Mutating a minibinder against a uracil-DNA glycosylase-like protein

The starting design was a 92-residue minibinder that laid its first two helices against a mostly helical patch of its target, a uracil-DNA glycosylase-like domain-containing protein from Verrucomicrobiota. All structures and outcomes described here were computed, and none was measured by experiment.

Target sequence: MKKKKIETHKIGLVGQAPSRRGDPRKPLAGPNGQKIARLAGLNYDELIACRRRHLNTHYNGKRGKGYAFDHAKGKVKAADILLDWRVERIVLLGKNVARCFGFCDLPFLAEISVYGRRFLIFPHPSSINRWWNERRNERRARQLLQRFLRLGE

Starting design: NEKAIEEFKEMIRNAKTDEEKERGVQSLLWFLALNIKDEDERRKVTRVLMGLLRENLDTENGRKLLALLERKEAEGKLGSDEAIDEAFEIFQ

Helix 1 of the binder ran past target A72, K73 and V76. Helix 2 met the target's acidic D80 and D84, then placed W30 and L34 on a hydrophobic surface around target L82 and Y115. Each step mutated the parent, meaning the best design so far, and was judged against it.

The first step was R23E, at a helix 2 arginine that lay against target L83 and formed a salt bridge with D84. The mutation was predicted to make the design bind far worse. The glutamate lost the bridge and only grazed L83, and its negative charge was probably repelled by the target's nearby aspartates.

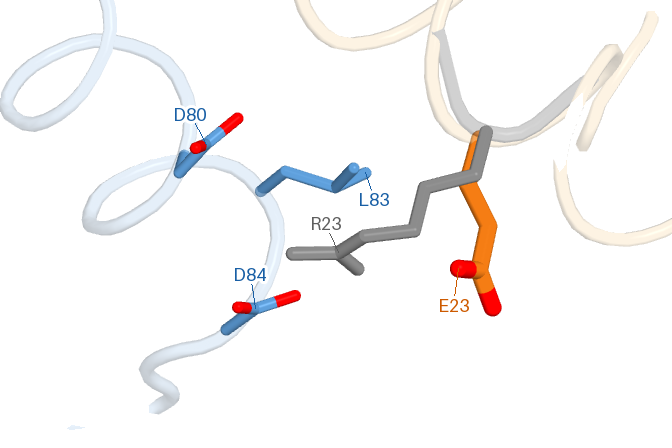
R23E beside target D80, L83 and D84, with the old side chain gray, the new one orange and target residues blue. Throughout, dashed lines are the polar contacts of just the one model drawn; the text follows the consensus of the predictions, so the two can differ.

F8L changed a helix 1 phenylalanine that rested on target V76. Under this mutation, predicted affinity went down sharply. Leucine still reached V76, but binder E7 no longer did, and binder N35 lost its hydrogen bond to the backbone of target C100. The ring may have helped seat the wider interface.

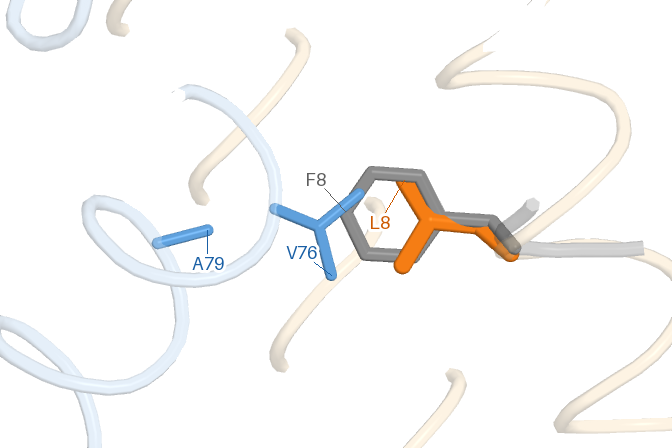
F8L with target V76 and A79.

L32R replaced a helix 2 leucine that had no lasting contact with the target. Modelled binding dropped. The arginine had no such contact either, so the interface did not explain the loss.

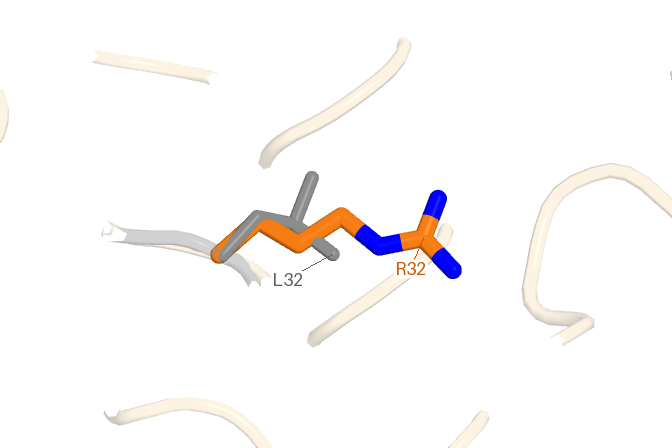
L32R, with no target residue near enough to be drawn.

Q26F+S27L altered neighbors on helix 2, where Q26 had leaned on target L83 and S27 had hydrogen-bonded to D80. The pair made the design bind far worse in the prediction. The binder sat differently, with F26 on target L82 and L83 and L27 on target K75. The added bulk may not have fitted the original arrangement, though neither mutation could be blamed alone.

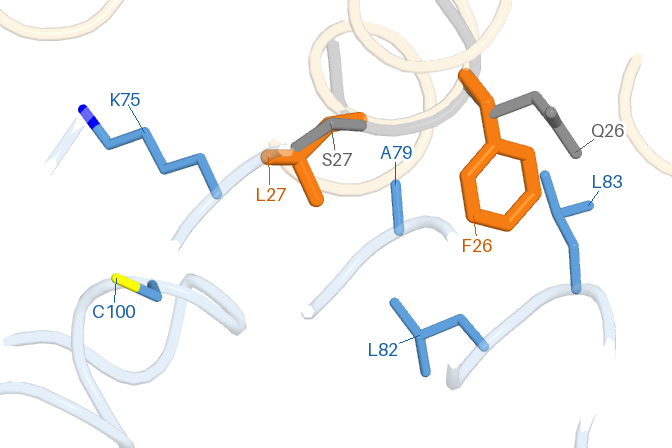
Q26F+S27L with target K75, A79, L82, L83 and C100, the old binder laid onto the new pose.

A4E+R23Q changed a helix 1 alanine touching target A72, along with the arginine that met target L83 and D84. Computed affinity fell steeply. The binder could no longer be placed reliably, leaving no contacts from which to separate the two effects.

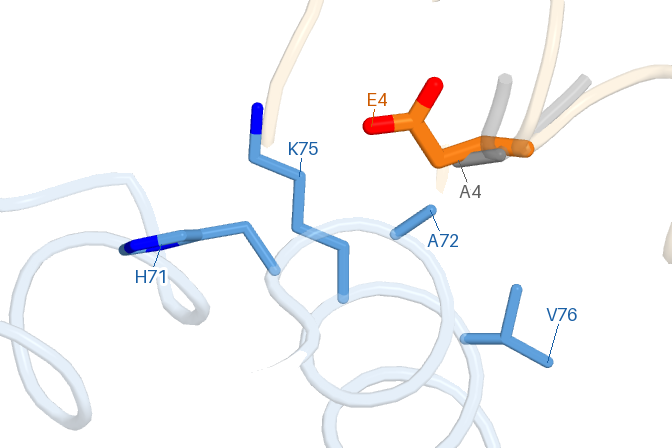
A4E with target H71, A72, K75 and V76.

S27I exchanged the serine bonded to target D80 for a branched hydrophobic residue. Given this mutation, predicted binding dropped. Isoleucine touched target A79, D80 and L83, and binder L34 now reached A79 too, but the hydrogen bond was gone. Extra contact probably could not pay for covering a carboxylate while removing its polar partner.

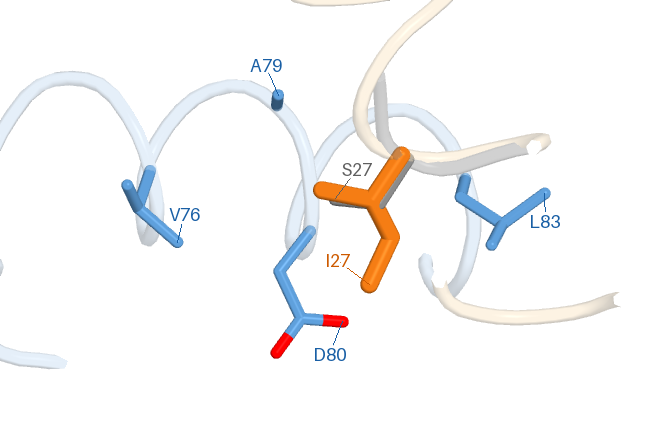
S27I with target V76, A79, D80 and L83.

S27F put an aromatic ring in place of the same serine and its bond to target D80. The design was predicted to bind far worse. No dependable pose emerged, which suggested that the site had too little room for a ring.

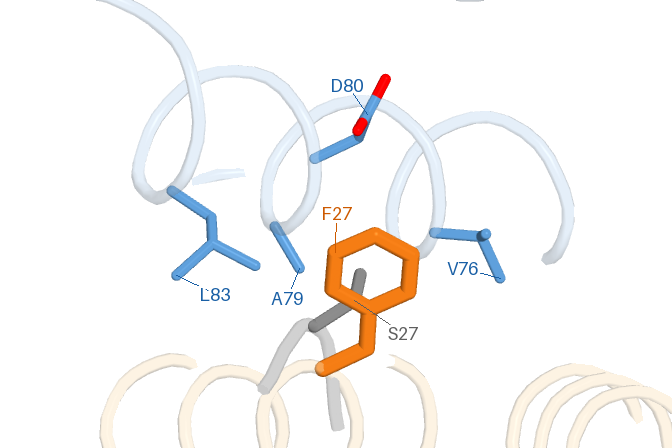
S27F with target V76, A79, D80 and L83.

A33L enlarged a helix 2 alanine whose backbone hydrogen-bonded to target Y115. Modelled affinity went up, and this design became the parent. The backbone bond remained and no new contact appeared at this step, so the cause was uncertain. Leucine may have offered the tyrosine ring more nonpolar surface.

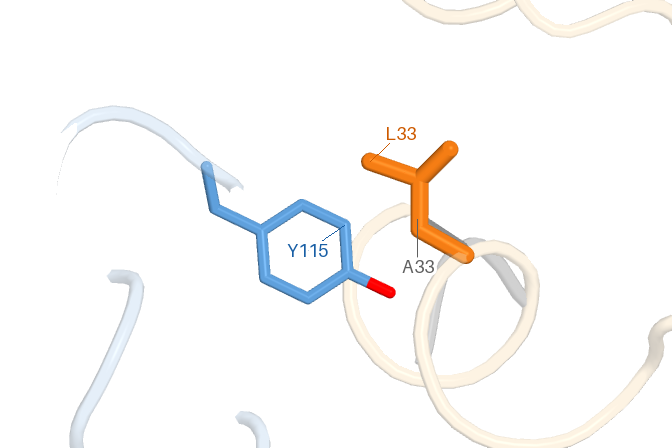
A33L with target Y115.

N1R changed the binder's first residue, in a loop, which had hydrogen-bonded to target K75. Predicted binding dropped sharply. Arginine lost the bond and hardly reached K75, plausibly because the two positive charges repelled each other.

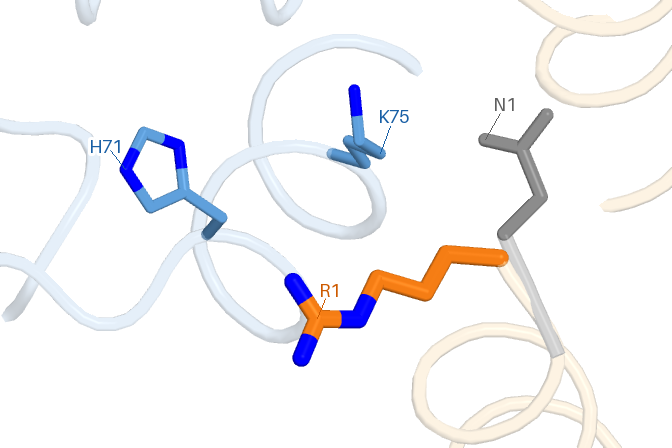
N1R with target H71 and K75.

F8I returned to the phenylalanine on target V76. In the model, it made the design bind far worse. Isoleucine kept that contact, and binder K3 and L34 picked up target A72 and A79 respectively, but binder E7 again came away from V76. As with leucine, a smaller aliphatic side chain seemed unable to stand in for the broad, flat ring.

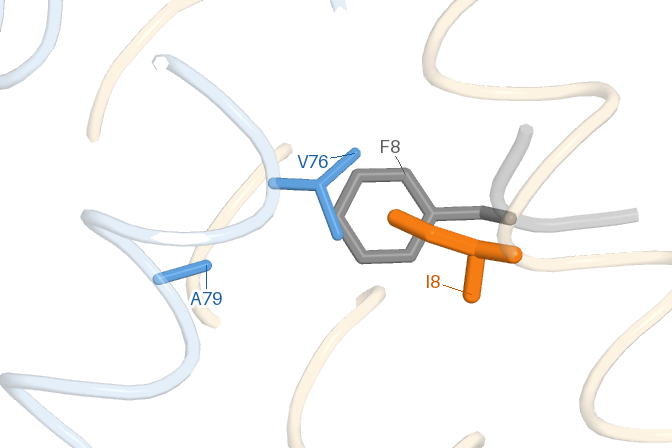
F8I with target V76 and A79.

A4I added bulk to the helix 1 alanine that sat against target A72. Under A4I, predicted affinity went far down. The binder's placement became uncertain, as it had when glutamate occupied this position in a pair of mutations. The helices probably approached too closely here for a larger residue.

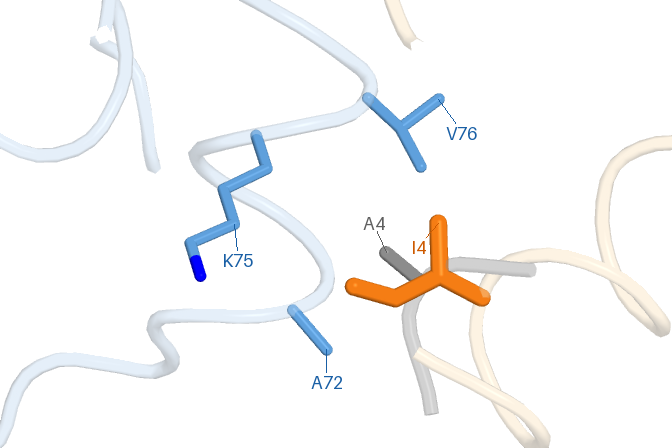
A4I with target A72, K75 and V76.

L34I reshaped the helix 2 leucine that nestled among target A78, L82, F101 and Y115. Computed binding rose, and the mutation joined A33L in the parent. Isoleucine gave up A78 and kept the rest. The contacts alone did not account for the gain, though branching nearer the backbone may have suited this hydrophobic surface better.

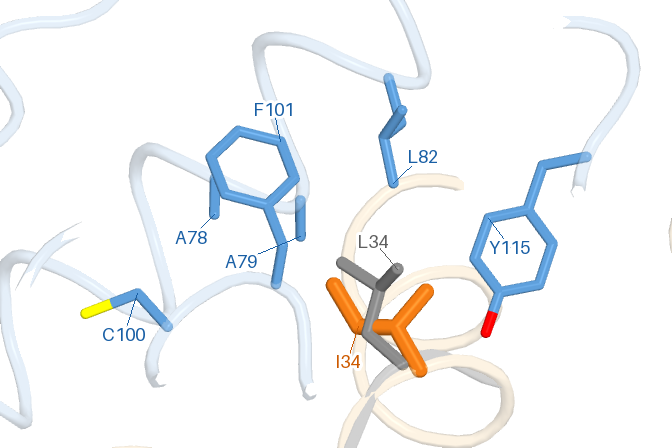
L34I with target A78, A79, L82, C100, F101 and Y115.

N1M+M11R replaced the asparagine bonded to target K75 and a helix 1 methionine with no persistent target contact. Together they were predicted to make the design bind better, and both were carried forward. M1 only brushed K75, while R11 formed a salt bridge with target D80. That new charge pair was the likeliest source of the gain, but neither mutation was tried alone.

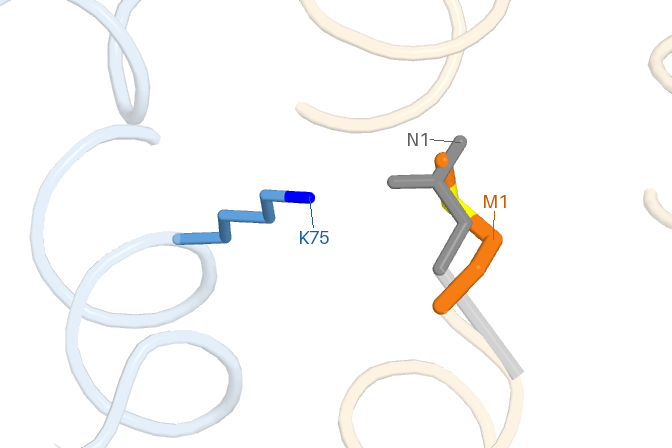
N1M with target K75.

E7Y+R23H changed two charged residues. On helix 1, E7 had paired with target K73 and touched V76, while R23 had paired with target D84. Predicted affinity held about steady, and the parent was kept. Y7 lay against target A72, K73 and V76, H23 touched target L83 and hydrogen-bonded to D84, and binder N35 lost its bond to target C100. The new contacts may have offset the lost ones, or one mutation may have masked the other.

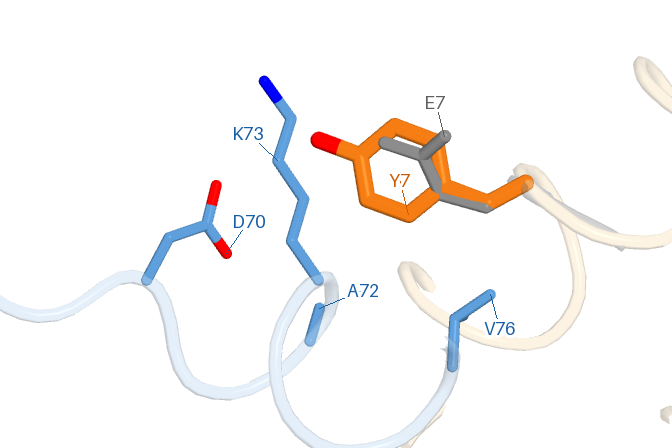
E7Y with target D70, A72, K73 and V76.

F8D put a short, acidic side chain where the phenylalanine covered target V76. Modelled binding fell heavily, and no trustworthy placement was found. Aspartate presumably removed the ring's packing while bringing a charge to a nonpolar spot.

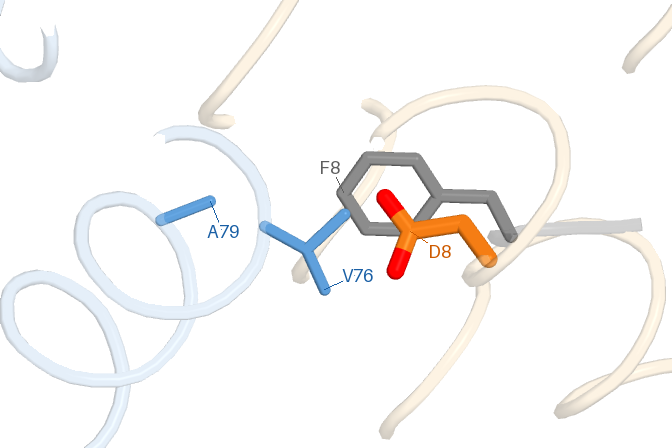
F8D with target V76 and A79, the variant laid onto the earlier design's pose.

R23K kept the positive charge of the arginine bridged to target D84. The design was expected to bind much as before, and the parent stayed. Lysine made no bridge and merely skimmed target L83. The bridge thus seemed dispensable in this parent, which suggested that R23E had suffered mainly from introducing a negative charge.

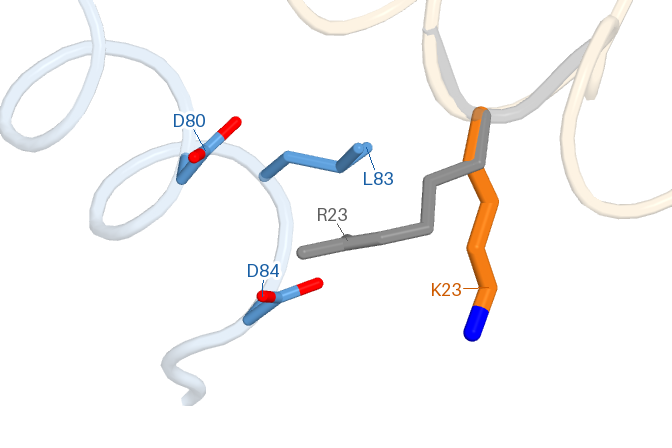
R23K with target D80, L83 and D84.

K37R changed a loop lysine in glancing contact with target Y115. Computed affinity held roughly steady, so the mutation was not kept. Arginine touched Y115 just as lightly, as might be expected of a conservative swap at the rim of an interface.

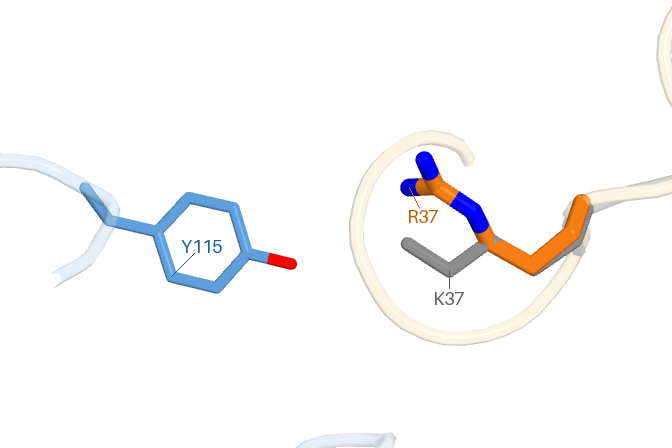
K37R with target Y115.

The best design overall carried N1M+M11R+A33L+L34I. It was predicted to bind far better than the starting design, with a confidently modelled interface in which binder L33 now rested on target Y115.

Final design: MEKAIEEFKERIRNAKTDEEKERGVQSLLWFLLINIKDEDERRKVTRVLMGLLRENLDTENGRKLLALLERKEAEGKLGSDEAIDEAFEIFQ

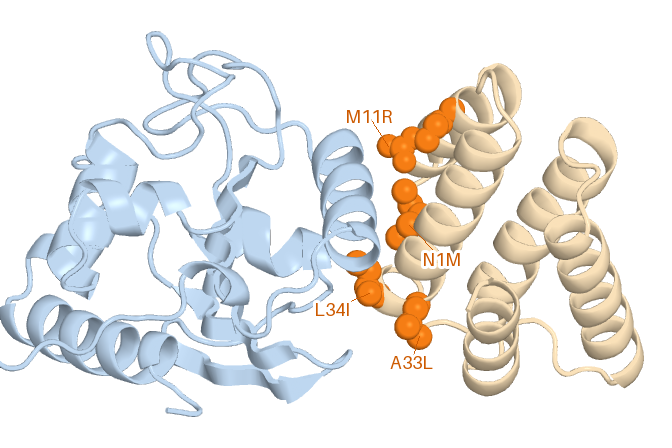
The whole final complex, with the target pale blue, the binder pale orange and the side chains that differ from the start as orange spheres.

Against this target, the predictions favored a binder that covered the hydrophobic surface around target L82, F101 and Y115 with W30, L33 and I34. On helix 1 they favored a small residue at position 4, facing target A72, and phenylalanine at position 8, on target V76. Target D80 was best served by polar partners: a small hydrogen-bonding serine at position 27 and, probably, arginine at position 11. Binder Q26 on target L83, and binder F31 and N35 on target K75, also lined the interface, though like W30 they were never mutated alone.

Positions 7, 23 and 37 tolerated some change, position 7 only as tested in a pair. The predictions disfavored an acidic residue at 23, arginine at 1 or 32, added bulk at 4 or 27, and loss of the ring at 8. Overall they favored matching each site's shape and polarity over simply touching more of the target.